The target is a diguanylate cyclase from Thiodiazotropha, possibly a single domain of it: MEQAIHQANRTNTAFTLIIMDVDHFKKINDELGHEIGDQVLMQLGIFLKGFLRSSDKIFRIGGEEFLILLYNTDEASSIDIAEEIRKGIEDLSLIPDRTVTVSIGVAGLSSVRDWKQWMNVCDKSLYEAKNLGRNRVVACEG

The starting binder is a nanobody, numbered sequentially along its chain: DVQLQASGGGSVQAGGSLRLSCVASQNISRFVMVGWYRQVPGSQRERVALIFEELHDLAGSVEGRFTISRDNAKNSIYLQMNNLKPEDSAVYYCRALRGSSYWGQGTQVTVSS

A model of the two together, with the target as the first chain:
């Protein structure tokens, strides 16, 4: 992550951070069992890898959170990409008879000084997405 | 740039069958998800059938009657529609997803009583 900030400074390359969280994941585990919850997370990882370019990075950073680093992609374009991810997951019906959705926070590098600030801004956007009713993309504009 | 061309629509009597085809201008195996949607005038597009990895997911209203498949050698996606009902009348659109959504131009299916 620090390497992306250094590269952006050297080359003026746009980077955008996305944090994606599975909506109501505890409820999925509680009602359907942890094996089903684990399958959902595995399938989401496969979806993200197949959707994104090889230059983009995907990390799982908690029980139900995914961190995505978009290379050479500004915040405006990244909002469109995040919306396509959100819609695609909603349509997939990863669990029979139940819609699985995600909430997404987006933050471009140009509004931050370091990795910690970048994560905090993006996490704040994710928190807003959940507060606004989940199943949505929020970008933090300064 | 990706182009999708949908075909195979038409008019049939209830209980009949149709097979929709969608030909992609690029290798269809590159898409993480492919599928079919339908739309009646005044409504939003609704999901009919999707392929994601090994999952062939069908909407409840068409389960048991429709089958989705793809042929990577022909860069084609198919929707076999059996036992058609008047409620299935719609414009059917194919979709392919990778980085962005790509849509076909649609093909009309009309099922008369």
């Amino acid at each position: 992550m620090e390497q992306a900030i250094h590269q952006a400074n050297r080359t003026n390359t746009a980077f955008t951070l996305i944090i994606m969280d599975v909506d109501h994941f505890k409820k999925i585990n509680d009602e359907l069992g942890h094996e089903i919850g684990d399958q959902v997370l595995m399938q989401l990882g496969i979806f993200l890898k197949g959707f994104l370019r090889s230059s983009d990075k995907i990390f799982r950073i908690g029980g139900e959170e995914f961190l995505i680093l978009l290379y050479n992609t500004d915040e405006a374009s990244s909002i469109d990409i995040a919306e396509e991810i959100r819609k695609g997951i909603e349509d997939l019906s990863l669990i029979p008879d139940r819609t699985v959705t995600v909430s997404i926070g987006v933050a471009g590098l140009s509004s931050v000084r370091d990795w910690k600030q970048w994560m905090n801004v993006c996490d704040k956007s994710l928190y807003e997405a959940k507060n606004l009713g989940r199943n949505r993309v929020v970008a933090c504009e300064g | 740039d990706v182009q999708l061309q949908a075909s195979g629509g038409g008019s049939v009597q209830a209980g009949g069958s149709l097979r929709l085809s969608c030909v992609a201008s690029q290798n269809i195996s590159r898409f993480v998800m492919v599928g079919w949607y339908r739309q009646v005038p005044g409504s939003q597009r609704e999901r009919v059938a999707l392929i994601f990895e090994e999952l062939h997911d069908l909407a409840g209203s068409v389960e048991g009657r429709f089958t989705i498949s793809r042929d990577n050698a022909k860069n084609s996606i198919y929707l076999q529609m059996n036992n058609l009902k008047p409620e299935d009348s719609a414009v059917y659109y194919c979709r392919a997803l990778r980085g962005s959504s790509y849509w076909g131009q649609g093909t009309q299916v009309t099922v008369s009583s």

The site on the target combines helical residues (Gln43, Ile46, Phe47, Gly50, Phe51, Ile81, Glu84, Gly88, Asp91 and Leu92) with two loop stretches, Leu52 to Arg53 and Ser93 to Pro96. All structures and binding outcomes here are computed, not measured. Each variant is compared with its parent, the best design up to that point.

Is V32T positive, negative or null for predicted affinity? Strongly negative, most likely. The binder's Val32, in CDR1, packs against the target's Phe47, Gly50 and Phe51, whereas the variant has no reliable pose. Threonine is nearly the same shape, so the likely problem is a hydroxyl placed against a nonpolar surface.

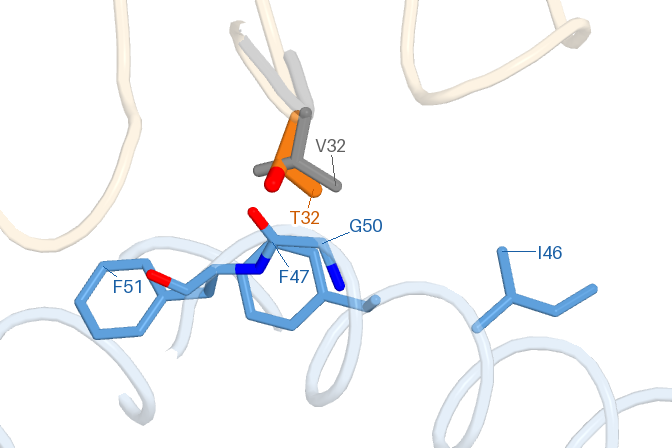
V32T overlaid on the parent's pose near the target's Phe47, Gly50 and Phe51, with the old side chain gray, the new one orange and target residues blue. These views use one predicted model apiece and draw its polar contacts as dashes; a bond that most other predictions lack is treated as absent in the text.

Is the R95L variant expected to hold onto the target as well as before? No, it is predicted to hold far less well. Arg95 in CDR3 forms a salt bridge with the target's Asp91, and with leucine the model cannot place the binder confidently. Losing the positive partner for that carboxylate is the probable cause.

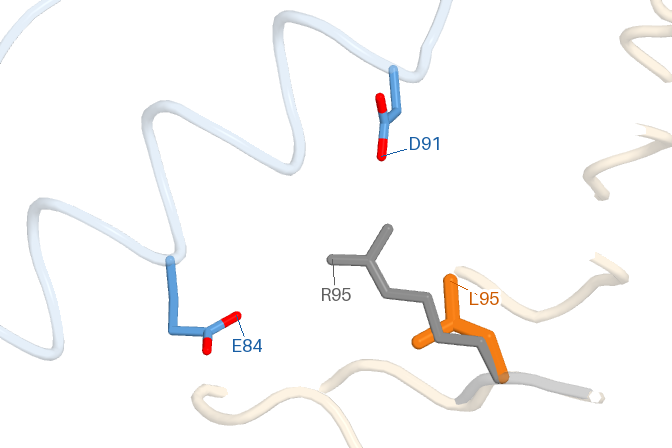
R95L overlaid on the parent's pose, with the target's Glu84 and Asp91.

How does a variant with L55I and S101I compare with the parent? It probably underperforms by a wide margin. Leu55 in CDR2 only grazes the target's Leu92 and Ser93, while Ser101 in CDR3 hydrogen-bonds to the target's Glu84. No dependable pose emerges. Isoleucine cannot make that bond, although the two changes cannot be judged separately.

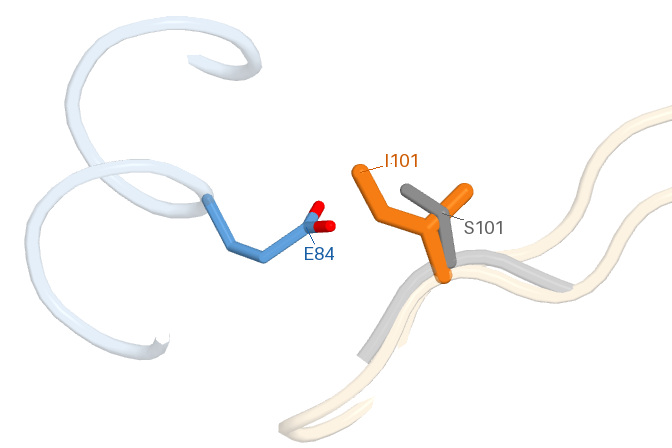
S101I overlaid on the parent's pose beside the target's Glu84.

True or false: L97Q with S101D weakens predicted binding? True, and severely. Leu97 in CDR3 normally rests on the target's Phe47 and Phe51, but this variant finds no settled position. Glutamine brings a polar amide to those rings, and aspartate puts a negative charge beside the target's Glu84. Either could be responsible.

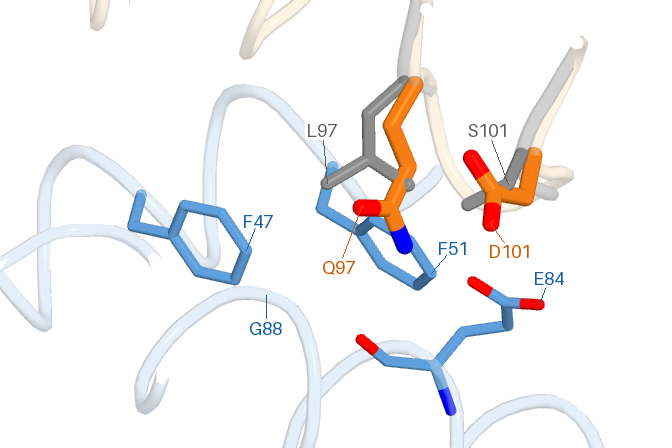
L97Q and S101D overlaid on the parent's pose, with the target's Phe47, Phe51 and Glu84.

If we introduce L97P and S101A, should we expect the binder to improve? No, expect a steep decline. The pose is again uncertain. Proline may distort CDR3 and cover the target's phenylalanines poorly, while alanine lacks the hydroxyl that bonds to the target's Glu84. The share of each is unknown.

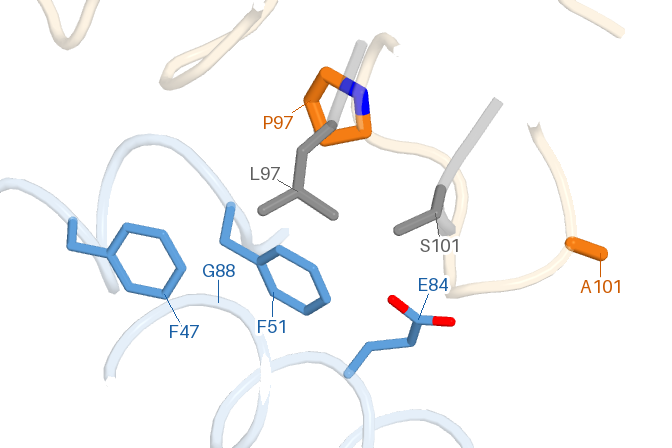
L97P and S101A overlaid on the parent's pose, with the target's Phe47, Phe51 and Glu84.

What do L50N and F52W do to predicted affinity? They lower it sharply. In the parent's CDR2, Leu50 packs on the target's Asp91, and Phe52 nestles among the target's Gln43, Ile46, Phe47, Leu92 and Leu94. The variant yields no trustworthy complex. Tryptophan may be too large for that space, or asparagine too polar to replace leucine.

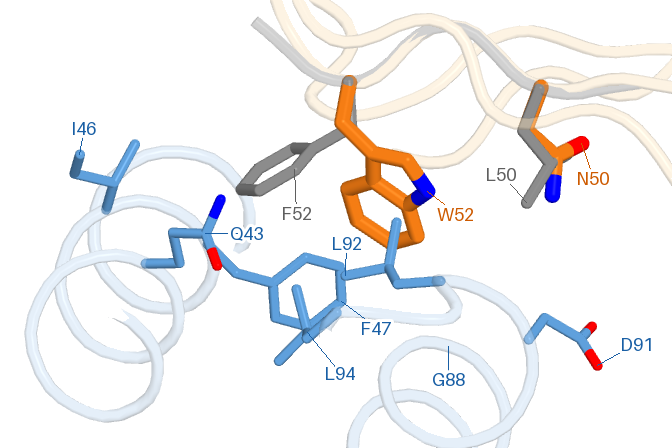
F52W and L50N overlaid on the parent's pose, with the target's Ile46, Phe47, Asp91, Leu92 and Leu94.

Would you rate D57T as positive, negative or null for predicted affinity? Positive, most likely. Asp57 in CDR2 hydrogen-bonds to the target's Ser93, whereas Thr57 bonds to the backbone of the target's Leu92. A neutral hydroxyl may suit this spot better than a negative charge, given the target's Asp91 nearby. This variant becomes the parent.

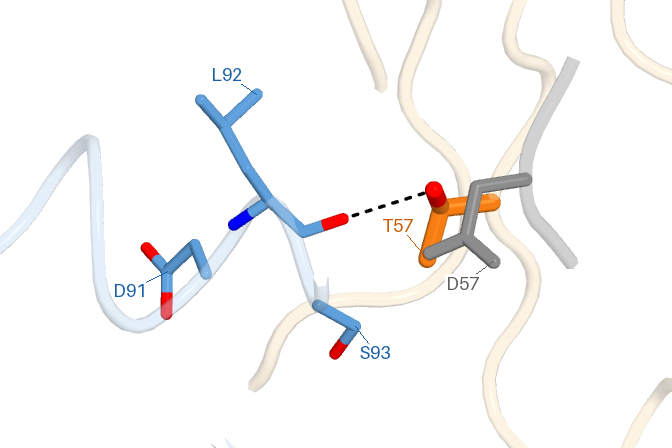
D57T beside the target's Asp91, Leu92 and Ser93.

With F52Q and G99I, should the binder still hold on as well? No, its predicted hold is much weaker. The parent has Phe52 in its largely hydrophobic niche, and Gly99 in CDR3 makes a backbone-to-backbone hydrogen bond with the target's Phe51. The variant cannot be positioned with confidence. Losing the aromatic ring is a plausible cause, though branched isoleucine could also strain the loop.

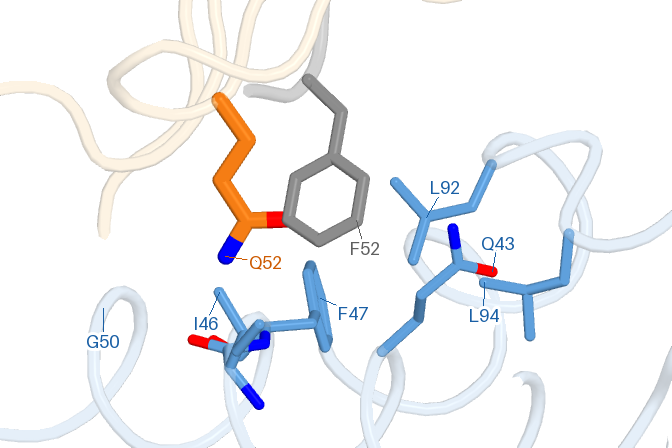
F52Q with the target's Gln43, Ile46, Phe47, Leu92 and Leu94.

How does the combination of L55R and S100R measure up against the parent? It probably outperforms it. Leu55 packs on the target's Leu94 in this parent, while Arg55 hydrogen-bonds to the backbone of the target's Ser93. Position 100 in CDR3 only brushes the target's Phe51 with either side chain, and Thr57 loses its backbone bond. The arginines may help by adding positive charge near an acidic site, but neither can be credited alone. Both are carried forward.

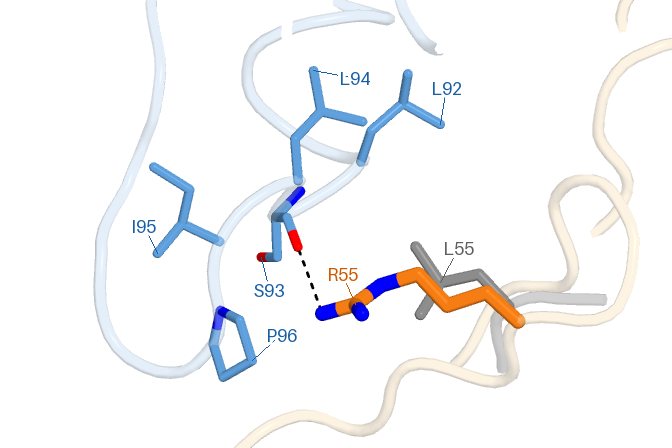
L55R beside the target's loop from Ser93 to Pro96.

True or false: S29D makes the binder weaker in the prediction? False; its computed binding barely shifts. Position 29 in CDR1 makes no lasting contact with the target as serine or aspartate, which probably explains why the charge is tolerated. The parent stays.

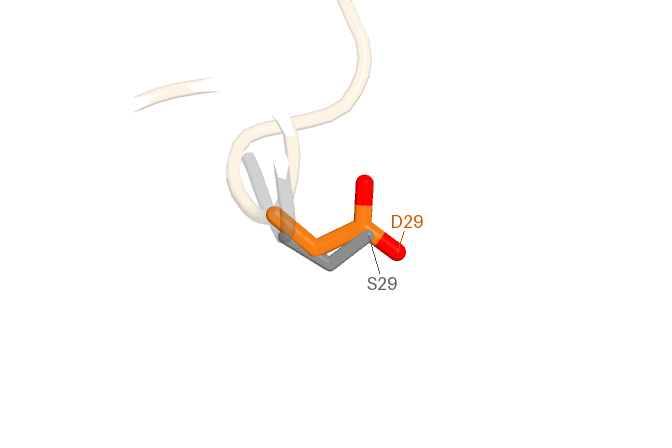
S29D, with no target residue close enough to be drawn.

Should we expect an improvement from G99T? No, expect no meaningful change. Thr99 keeps the backbone hydrogen bond that glycine makes with the target's Phe51. The position evidently has room for a side chain, but threonine adds no steady contact, and it is not adopted.

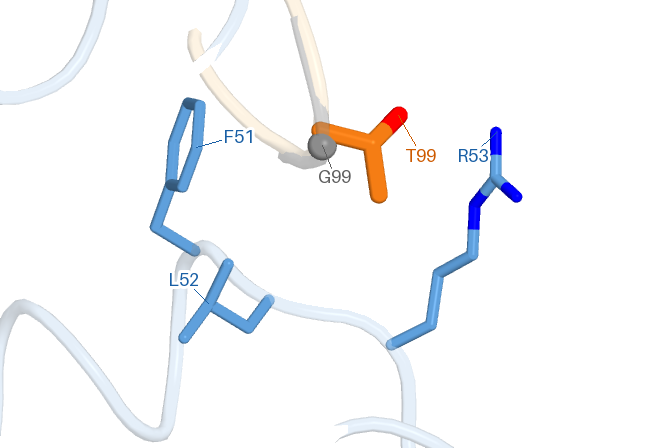
G99T beside the target's Phe51, Leu52 and Arg53.

What happens to predicted affinity with V32F and T57V? It falls a long way. Phe32 touches only the target's Gly50, losing valine's contacts with Phe47 and Phe51. Val57 packs on the target's Leu92, which threonine merely skims. The binder's Gly99 gains a backbone bond to the target's Gly50, but Met33 leaves the target's Leu92, and Tyr37's packing and Arg95's salt bridge with the target's Asp91 disappear. The bulky ring may push the binder out of place, though T57V could contribute.

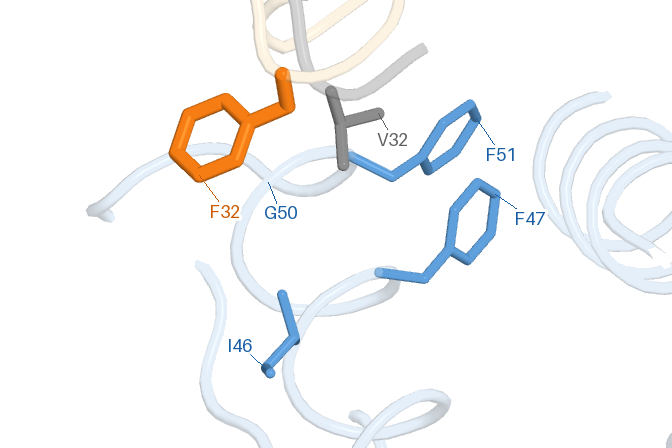
V32F with the target's Ile46, Phe47, Gly50 and Phe51.

Is R95Q with L97T positive, negative or null for predicted affinity? Very negative, most likely. In this parent, Arg95 forms salt bridges with both Glu84 and Asp91 of the target, and Leu97 covers the target's Phe47 and Phe51. No convincing pose survives the changes. Glutamine lacks the charge and threonine offers less hydrophobic surface, so both may matter.

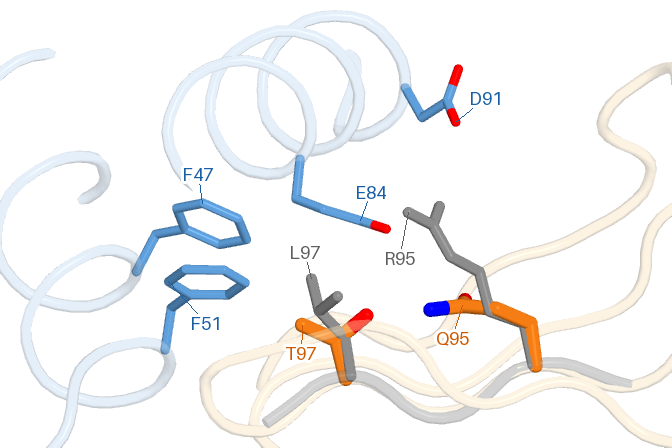
L97T and R95Q overlaid on the parent's pose, with the target's Phe47, Phe51, Glu84 and Asp91.

Is a variant with M33I and G99L expected to grip the target as well as before? Yes, and it is predicted to grip even better. Ile33 in CDR1 keeps methionine's contact with the target's Leu92 and adds Phe47. Leu99 preserves the backbone bond to the target's Phe51 while packing on its Leu52, Arg53 and Ile81. The binder's Leu50 loses contact with the target's Leu92, but the added nonpolar packing seems to outweigh that. Either change could supply the gain, and both enter the parent.

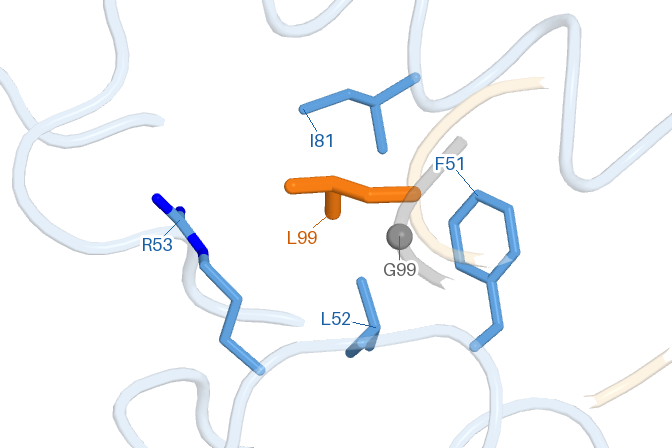
G99L with the target's Phe51, Leu52, Arg53 and Ile81.

How does S101Y fare against the parent? It probably underperforms badly. Tyr101 gives up serine's hydrogen bond to the target's Glu84 and lies against Phe47 and Phe51. The binder's Val32 loses both of those rings, and Leu99's backbone bond moves from the target's Phe51 to Gly50. The tyrosine appears to gain its contacts by displacing better ones.

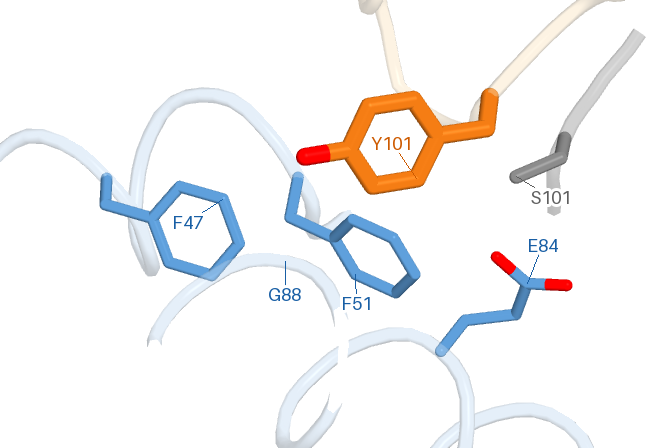
S101Y with the target's Phe47, Phe51 and Glu84.

True or false: R55L weakens predicted binding? False; it stays about the same. Arg55 now hydrogen-bonds to the target's Gln43 and the backbone of Ser93 and Leu94, and packs on Leu94. Leucine only grazes the target's Leu92 and Leu94. The contacts do not explain the tie, which cautions against crediting Arg55 for the earlier gain. The parent is kept.

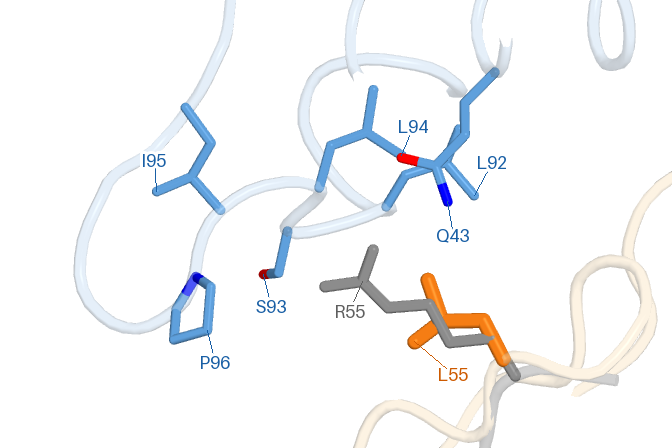
R55L with the target's Gln43 and Leu92 to Pro96.

The best design overall carries M33I, L55R, D57T, G99L and S100R. It has a confidently modelled interface and is predicted to bind far better than the start: DVQLQASGGGSVQAGGSLRLSCVASQNISRFVIVGWYRQVPGSQRERVALIFEERHTLAGSVEGRFTISRDNAKNSIYLQMNNLKPEDSAVYYCRALRLRSYWGQGTQVTVSS

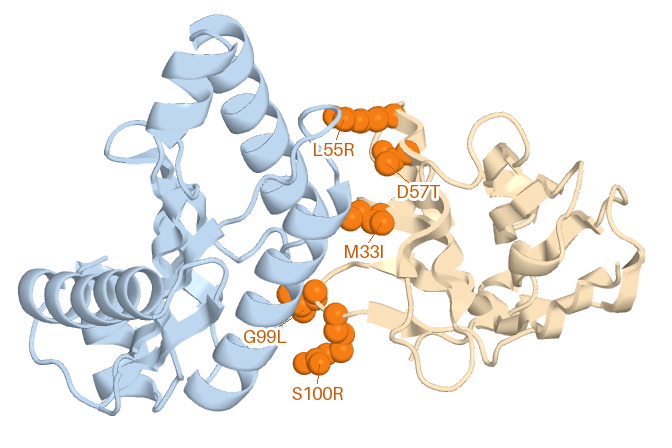
The whole final complex, with the target pale blue, the binder pale orange and side chains that differ from the start as orange spheres.

The predictions favor a binder that covers the target's Phe47, Phe51 and Leu92 with closely fitting nonpolar side chains. The binder's Val32, Phe52 and Leu97 provide this core, although the evidence for the latter two comes only from paired changes. Ile33 and Leu99, favored as a pair, extend the packing, while the backbone at 99 bonds to the target's Phe51.

The target's Glu84 and Asp91 call for charged and polar partners: arginine at binder position 95 and a small hydrogen-bond donor, serine, at 101. The framework's Tyr37 and Arg47 also hydrogen-bond to the target's Asp91, though neither is tested. At binder position 57, threonine is favored over aspartate, while 29 and 55 look more forgiving.

The predictions argue against putting polar groups on the hydrophobic patch, removing the charge at 95, or crowding in larger aromatic rings at 101 and probably at 32 and 52.